# Supplementary Note: Substitutions in a Nanobody Modelled Against a NifB/NifX Family Protein

The binder covers a mixed surface on its target. One part is a helical face where Ala82 and Leu86 sit beside the acidic Glu87. Next to it lie strand residues Glu91, Tyr93 and Val95, then Asp97, and then a helix presenting Lys105 and Phe109. Beyond that is a polar, basic stretch that includes Arg112, Gln113 and Arg115. The target is a NifB/NifX family molybdenum-iron cluster-binding protein from Sporomusaceae, and the sequence may be one domain of it.

The binder is a nanobody, numbered sequentially along the chain. In the starting model, CDR1 lies against the acidic helix, CDR2 against Phe109 and the basic stretch, and CDR3 against the strands and Lys105. The structures and every verdict on binding here are computed; none comes from an experiment.

Target sequence: MARKVAIASSDGVFINQHFGRAQQFQIYALDAQLQKFVLEEVRQTQGICSQQQHQPSLLSEKVAALSDCQMVLASRIGPGAADALLERGIEPYVVADFIEDALEKIAVFWQRQRRFFS

Starting design: DVQLVESGGGLVQPGGSLRLSCAASGRTFSKRTMGWFRQAPGKEREFVVAILSDGSIYDAVSLEGRFTISRDNAKNTVYLQINSLRPEDTAVYYCASINPLLLLGYSDADGLTYWGQGTLVTVSS

Predicted complex (target, then binder):
């Protein structure tokens, strides 16, 4: 199971971008052998300005571009974007933290979960 | 736009059991992380258990074995089964639709977490 986190960041250090306006996402994948997240790619996306937020196809395309990720971390996520992410099975999280610290906490959280067999 | 209504609280004797229900509204219920929290008199609200959208369960280690969460997506309902009740379990129990990072100490200032009004469970000796 690939566990990926998309992070809205302009500098690769801090979670500093609004989801809708972000033009790139740092895509981290959990390496099961290392038990830590490793940067897989920096993925380019179209920024959506406030005037374009009434164009659902632009939001849908942005969300679809992240459909391989289980979580999205951004400094802000609007309610419409959060709903669109949830509809695609992508958990939206508003986080103001250093990327490394956030990913360490998420890795611990994922290790601690009990799971139902599906 | 999520509304949560808890029910099933009441007075029980030590060693008893109780099943709480949480009726939820909202078109994305099946995709949300749902959880139970409790707040005893004079104490801060504490996490009890959560069920993620993929069915994974995350629970408070100190409560192992006595608190069982389940969800019924057809009824938009989350349940909490509480067994072997003790006086220290006396609290108001809250259902929540949560951002799970709240359990790691992050703020949810964007309003993605929704709380019910709570249901009182009293365990009398």
């Amino acid at each position: 199971m690939a566990r990926k986190v998309a992070i809205a960041s302009s500098d690769g250090v801090f979670i500093n971008q609004h989801f809708g306006r972000a033009q790139q996402f740092q895509i981290y994948a959990l390496d099961a052998q290392l038990q830590k997240f490793v940067l897989e790619e920096v993925r380019q996306t179209q920024g959506i300005c406030s005037q374009q937020q009434h164009q659902p196809s632009l939001l849908s395309e942005k969300v679809a571009a992240l459909s391989d990720c289980q979580m999205v971390l951004a400094s802000r996520i609007g309610p419409g974007a959060a709903d669109a992410l949830l509809e695609r099975g992508i958990e939206p999280y508003v986080v103001a933290d250093f990327i490394e610290d956030a990913l360490e906490k998420i890795a611990v959280f994922w290790q601690r979960q009990r799971r139902f067999f599906s | 736009d999520v509304q949560l209504v808890e029910s099933g609280g009441g007075l029980v004797q030590p060693g008893g059991s109780l099943r709480l229900s949480c009726a939820a509204s909202g078109r994305t219920f099946s995709k949300r992380t749902m959880g139970w929290f409790r707040q005893a008199p004079g104490k801060e609200r504490e996490f009890v258990v959560a069920i993620l959208s993929d069915g994974s369960i995350y629970d408070a280690v100190s409560l192992e074995g006595r608190f069982t969460i389940s969800r019924d997506n057809a009824k938009n309902t989350v349940y909490l089964q509480i067994n072997s009740l003790r006086p220290e379990d006396t609290a108001v129990y809250y259902c929540a639709s949560i951002n799970p990072l709240l359990l790691l100490g992050y703020s949810d200032a964007d309003g993605l977490t929704y709380w019910g009004q709570g249901t009182l469970v009293t365990v009398s000796s």

## 1. Tyr106Glu + Leu112Ser

Tyr106Glu + Leu112Ser, both in CDR3, is predicted to be deleterious, so the starting design remains the best design so far. In that design Tyr106 packs against the target's Val95, Asp97 and Lys105 and hydrogen-bonds to Asp97, while Leu112 rests on Ala82. The variant's own contacts cannot be modelled with confidence. Loss of the aromatic ring at 106 is a plausible cause, though the two substitutions are not separated.

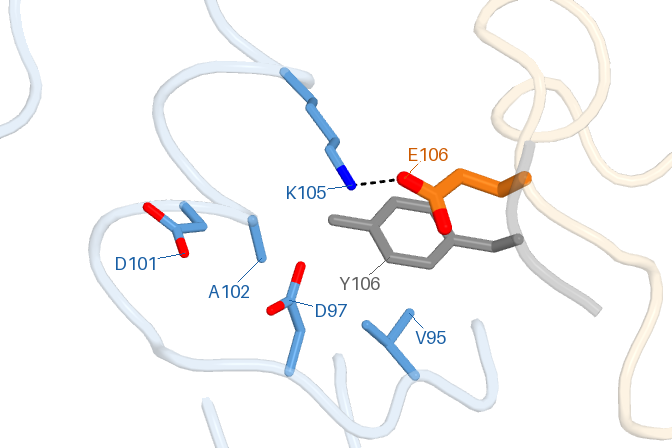
Close-up of Tyr106Glu, with the old side chain in gray, the new one in orange and target residues Val95, Asp97, Asp101, Ala102 and Lys105 in blue. In every panel, a dashed line is a polar contact in that particular model; the description keeps to bonds found in a majority of the models.

## 2. Leu104Lys + Tyr106Ala

With Leu104Lys + Tyr106Ala in CDR3, predicted affinity is lower, and the starting design is kept. Leu104 originally packs on the target's Lys105 and Phe109, close to where Tyr106 meets Val95, Asp97 and Lys105. The new contacts are uncertain. Lysine probably suits position 104 poorly because it sets a positive charge near Lys105, but the loss of the tyrosine ring may matter as much.

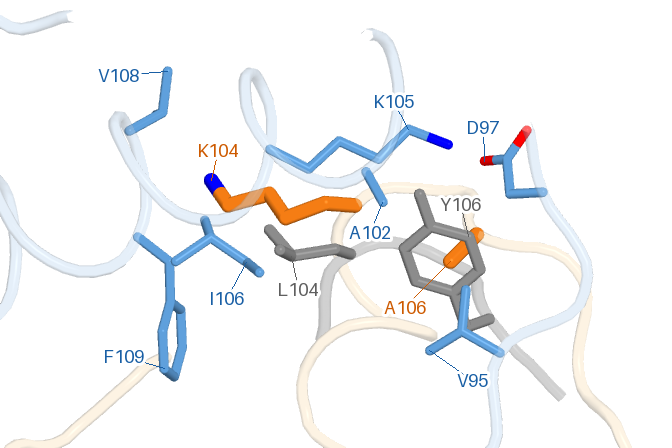
Close-up of Leu104Lys and Tyr106Ala near target residues Val95, Asp97, Ala102, Lys105, Ile106, Val108 and Phe109.

## 3. Gly55Pro + Leu103Val

Gly55Pro in CDR2 and Leu103Val in CDR3 together make the modelled interaction weaker, and the best design so far does not change. Neither original residue does much at the interface: Gly55 lightly brushes the target's Phe116, and Leu103 does the same to Phe109. Such slight contacts do not explain the loss, and the variant's pose is too uncertain to help. Proline is much more rigid than glycine, so a disturbed CDR2 loop is one possibility.

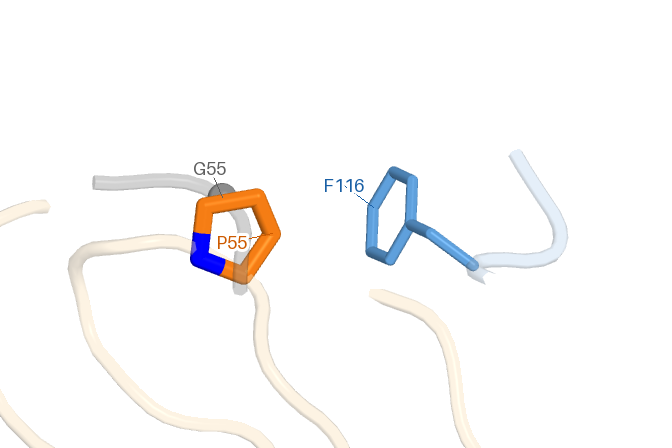
Close-up of Gly55Pro beside target residue Phe116.

## 4. Ser56Asp + Leu104Val

The pair Ser56Asp + Leu104Val, in CDR2 and CDR3 respectively, brings a predicted loss, leaving the starting design in place. Ser56 packs on the target's Gln113, and Leu104 covers part of Lys105 and Phe109. No reliable contacts are available for the replacements. Valine is smaller than leucine and may cover less of Phe109, but the share of the loss due to Asp56 is unknown.

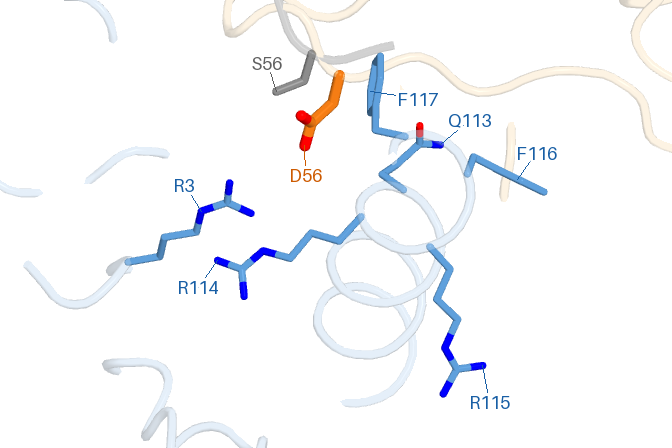
Close-up of Ser56Asp near target residues Arg3, Gln113, Arg114, Arg115, Phe116 and Phe117.

## 5. Arg32Leu + Tyr106Gly

Predicted affinity is lower for Arg32Leu in CDR1 combined with Tyr106Gly in CDR3, and the starting design is again retained. Arg32 only grazes the target's Leu86 at this stage, whereas Tyr106 has its full set of contacts with Val95, Asp97 and Lys105. Glycine has no side chain to replace them, which probably contributes to the loss. The variant's contacts are uncertain, and the effect of Leu32 cannot be isolated.

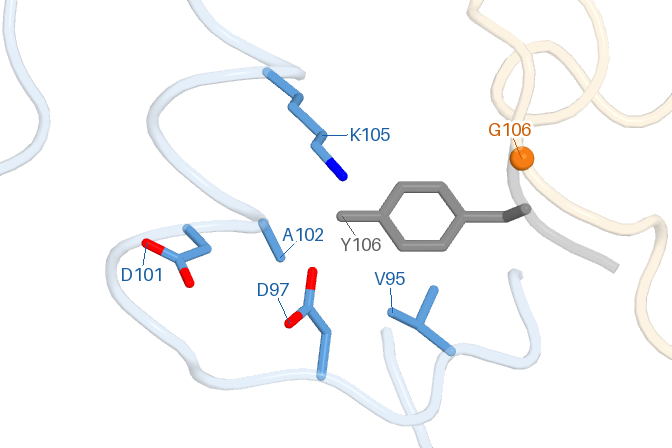
Close-up of Tyr106Gly, the variant laid onto the earlier design's pose, with target residues Val95, Asp97, Asp101, Ala102 and Lys105.

## 6. Asp59Asn

Asp59Asn, a single substitution in CDR2, is predicted to be neutral and is not carried forward. Asp59 makes only marginal contact with the target's Arg114. Asparagine is similar in size but uncharged, so the result suggests that the negative charge contributes little here. The new side chain's position is itself uncertain.

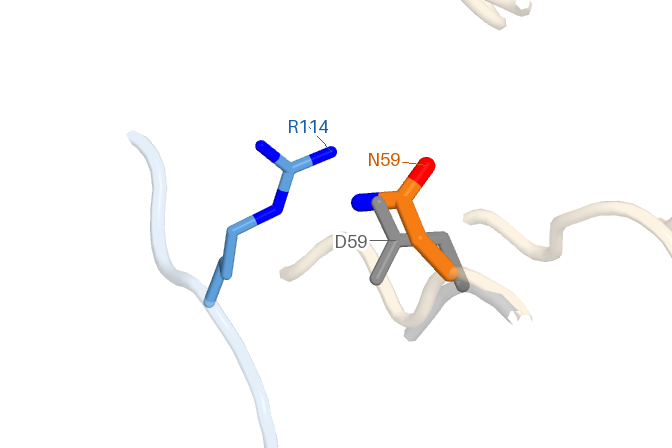
Close-up of Asp59Asn, the variant laid onto the earlier design's pose, beside target residue Arg114.

## 7. Leu101Val

Leu101Val, a single substitution in CDR3, gives a large predicted gain and becomes the best design so far. Both side chains pack on the target's Tyr93, so the difference appears around them. Leu103 now packs on Phe109, and Leu104 reaches Tyr93 and Ile106, while Thr28 loses Glu87 and Asn99 loses Tyr93. The smaller valine may let the neighboring leucines settle against the target.

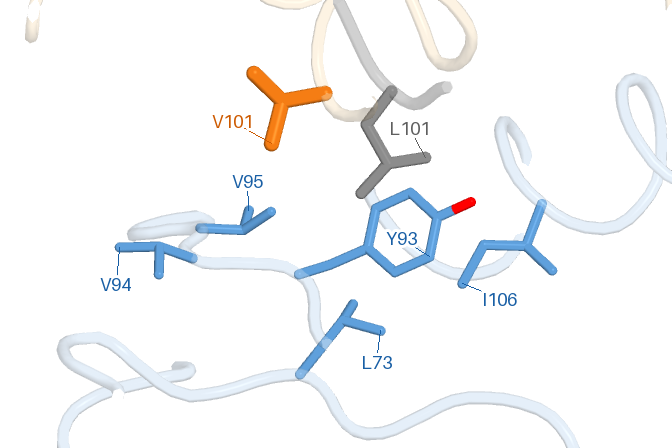
Close-up of Leu101Val near target residues Leu73, Tyr93, Val94, Val95 and Ile106.

## 8. Leu52Phe + Ser56Thr

Leu52Phe + Ser56Thr, both in CDR2, is predicted to be deleterious, so the Val101 design stays the best design so far. Leu52 packs on the target's Phe109; Phe52 keeps that contact and adds Glu91 and Gln113. Position 56 moves from Arg115 to Gln113. Elsewhere, Arg32 gains a salt bridge with Asp83, Tyr106 a hydrogen bond to Lys105 and Asp110 packing on Val94, while Ser53 loses its hydrogen bond to Glu91. Overall this looks like a richer interface, so the contacts do not account for the loss.

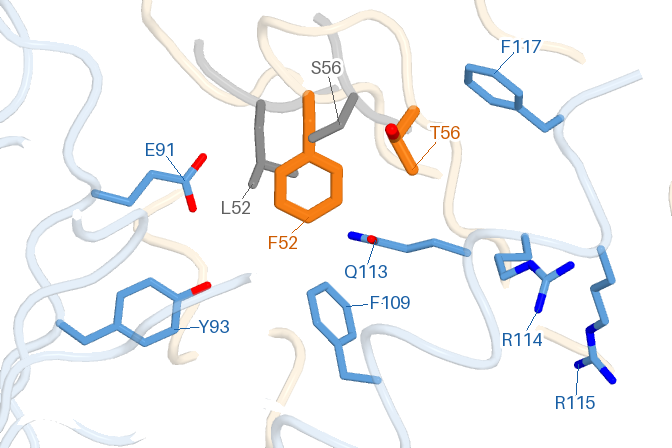
Close-up of Leu52Phe and Ser56Thr near target residues Glu91, Tyr93, Phe109, Gln113, Arg114, Arg115 and Phe117.

## 9. Ser53Gly + Val101Leu

The modelled interaction gets much weaker with Ser53Gly in CDR2 and Val101Leu in CDR3, and the Val101 design is retained. Ser53 hydrogen-bonds to the target's Glu91, which glycine cannot do through a side chain, and Val101 packs on Tyr93. The new contacts are uncertain. Leucine at 101 undoes the substitution that brought the large predicted gain on its own, so it probably accounts for much of the loss; the part played by Gly53 remains open.

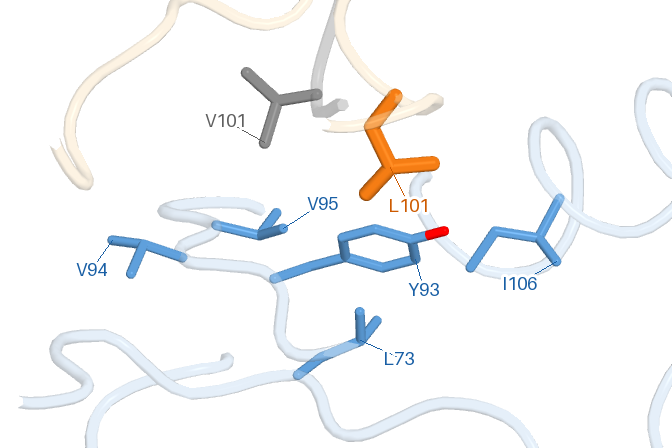
Close-up of Val101Leu near target residues Leu73, Tyr93, Val94, Val95 and Ile106.

## 10. Leu102Ile + Asp110Asn

Leu102Ile + Asp110Asn, both in CDR3, brings a large predicted gain and becomes the best design so far. Position 102 has no steady target contact before or after. At 110, the aspartate's salt bridge with the target's Arg76 gives way to a hydrogen bond from the asparagine side chain to the backbone of Ile77. Tyr106 gains a hydrogen bond to Lys105 and Ala109 packs on Val94, whereas Lys31 loses Leu86 and Glu87, and Ser53 loses Glu91. A neutral amide may suit this spot better than a charge, but the pair is not separated.

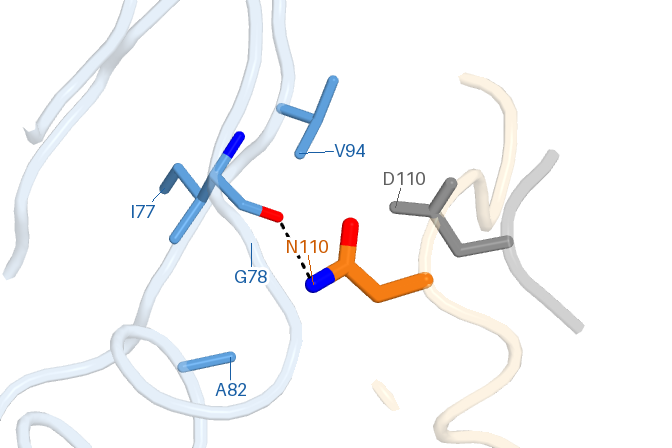
Close-up of Asp110Asn, the old binder laid onto the new pose, with target residues Ile77, Gly78, Ala82 and Val94.

## 11. Lys31Leu + Ala109Val

Predicted affinity is higher with Lys31Leu in CDR1 and Ala109Val in CDR3, and this pair joins the best design so far. Lys31 hardly meets the target's Leu86 and Glu87, while Leu31 packs on both; nonpolar leucine is a natural match for Leu86. Val109, in contrast, loses Ala109's contact with Val94. The whole pose shifts: Arg27 forms salt bridges with Asp83 and Glu87, while CDR2 gives up Leu52 on Phe109, Ser56 on Gln113 and a backbone hydrogen bond between Ile57 and Arg114. The gain cannot be assigned to either substitution alone.

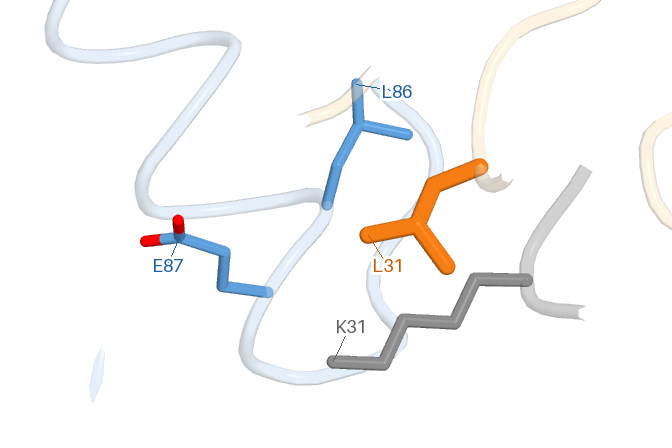
Close-up of Lys31Leu beside target residues Leu86 and Glu87.

## 12. Pro100Phe + Leu104Ile

Pro100Phe + Leu104Ile in CDR3 causes a large predicted loss, and the best design so far stands. Phe100 keeps the target's Tyr93 but exchanges Glu91 for Phe109. Ile104 keeps Phe109 but exchanges Tyr93 and Ile106 for Lys105. Leu112 gains Ala82, yet Asn99 loses both its packing on Val94 and its hydrogen bond to that residue's backbone, and Val101 loses Val95. The bulk of phenylalanine may displace the loop, although Ile104 could also contribute.

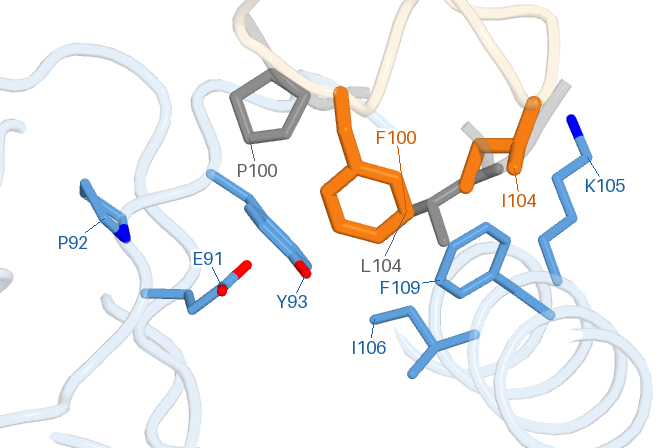
Close-up of Pro100Phe and Leu104Ile near target residues Glu91, Pro92, Tyr93, Lys105, Ile106 and Phe109.

## 13. Val101Leu + Asn110Asp

Val101Leu + Asn110Asp in CDR3 is predicted to be strongly deleterious and is not carried forward. Leu101 still packs on the target's Tyr93 but loses Val95. Asp110 packs on Val94, where Asn110 has no steady contact in the current best design. Asn99 shifts from Val94 to Tyr93, Leu112 gains Ala82, Pro100 loses Glu91 and Leu103 loses Phe109. The larger leucine probably crowds its neighbors again, in line with the single substitution at 101, while the effect of Asp110 stays unresolved.

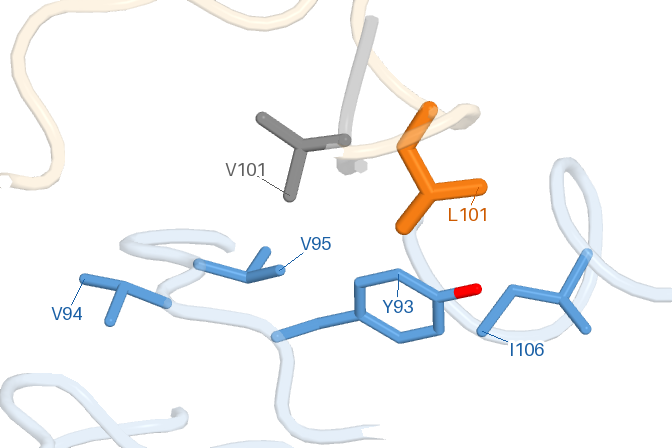
Close-up of Val101Leu near target residues Tyr93, Val94, Val95 and Ile106.

## 14. Arg27Tyr + Val101Leu

Arg27Tyr in CDR1 with Val101Leu in CDR3 leads to a large predicted loss, and the best design so far is unchanged. Arg27 packs on the target's Asp83 and Glu87 and forms salt bridges with both; Val101 packs on Tyr93 and Val95. The variant's contacts are uncertain. Tyrosine carries no positive charge to pair with the two acids, a likely cost on top of the one expected from Leu101.

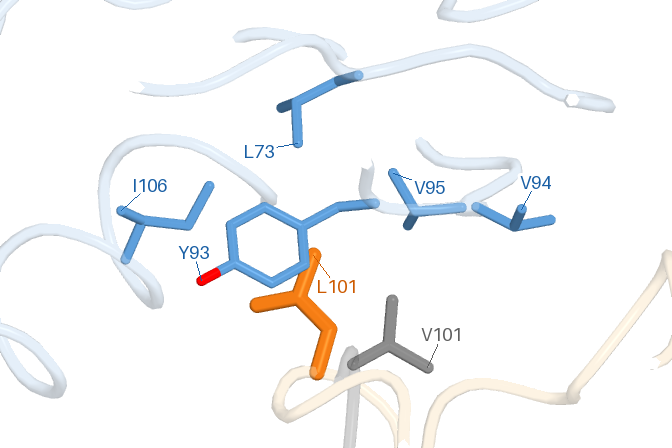
Close-up of Val101Leu near target residues Leu73, Tyr93, Val94, Val95 and Ile106.

## 15. Ser56Lys + Gly111Val

For Ser56Lys in CDR2 plus Gly111Val in CDR3, the modelled interaction is far weaker, so the best design so far is kept. Ser56 lightly touches the target's Phe117, and Lys56 finds no steady contact. Val111 packs on Val94, which Gly111 only skims, but Asn99 loses Val94 and Val101 loses Val95. The added bulk at 111 may push these neighbors aside, though Lys56 cannot be excluded as a cause.

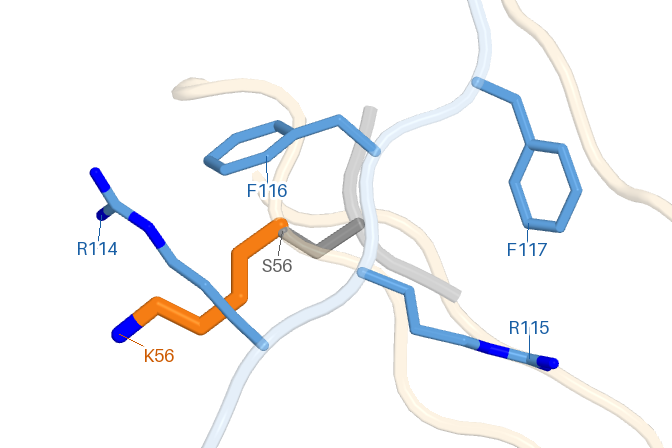
Close-up of Ser56Lys near target residues Arg114, Arg115, Phe116 and Phe117.

## The final design

The best design overall is the one reached with Lys31Leu + Ala109Val. It carries five substitutions, Lys31Leu, Leu101Val, Leu102Ile, Ala109Val and Asp110Asn, and its predicted affinity is far higher than that of the starting design.

Final design: DVQLVESGGGLVQPGGSLRLSCAASGRTFSLRTMGWFRQAPGKEREFVVAILSDGSIYDAVSLEGRFTISRDNAKNTVYLQINSLRPEDTAVYYCASINPVILLGYSDVNGLTYWGQGTLVTVSS

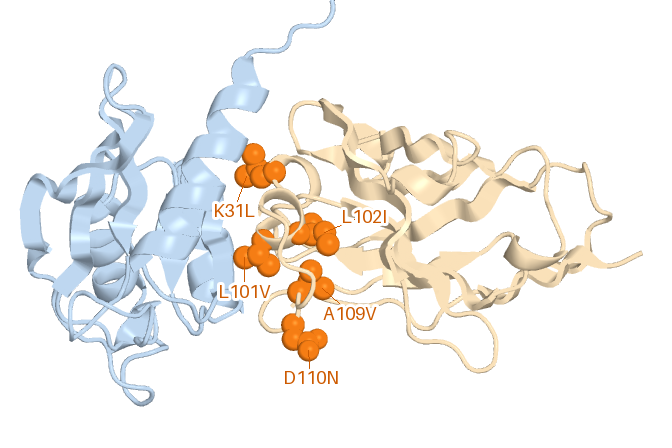
The whole final complex, with the target in pale blue, the binder in pale orange and the side chains that differ from the start shown as orange spheres.

## What this target wants from a binder

The predictions favor a CDR1 that brings positive charge to the target's acidic helix. In the final model Arg27 and Arg32 form salt bridges with Asp83, and Arg27 also pairs with Glu87. Leu31 adds a nonpolar contact with Leu86. Replacing either arginine coincides with a predicted loss, but always alongside a second substitution.

In CDR3, position 101 gives the clearest lesson. Valine is strongly favored over leucine there: the single substitution shows it, and all three pairs that restore leucine fare far worse. Nearby, Asn99 hydrogen-bonds to the backbone of Val94, and Pro100 packs on Glu91 and Tyr93. Leu103 and Leu104 supply nonpolar cover for Phe109, with Leu104 also reaching Tyr93 and Ile106. Lysine, valine and isoleucine at 104 all appear in weaker predicted designs, though never alone.

Tyr106 seems to need an aromatic side chain that can also hydrogen-bond, since it meets Val95, Asp97 and Lys105 together. Glutamate, alanine and glycine all accompany losses there, again in pairs. Asparagine at 110 looks preferable to aspartate, but this too rests on paired substitutions.

CDR2 offers less to build on. Its contacts with Phe109 and Gln113 fade as the predicted affinity rises, and Asp59Asn is neutral. Even so, aspartate, threonine and lysine at 56 each coincide with a loss, so keeping serine is the cautious choice. The predictions also advise against extra bulk at 100 or 111, where it accompanies lost contacts along Val94 and Val95.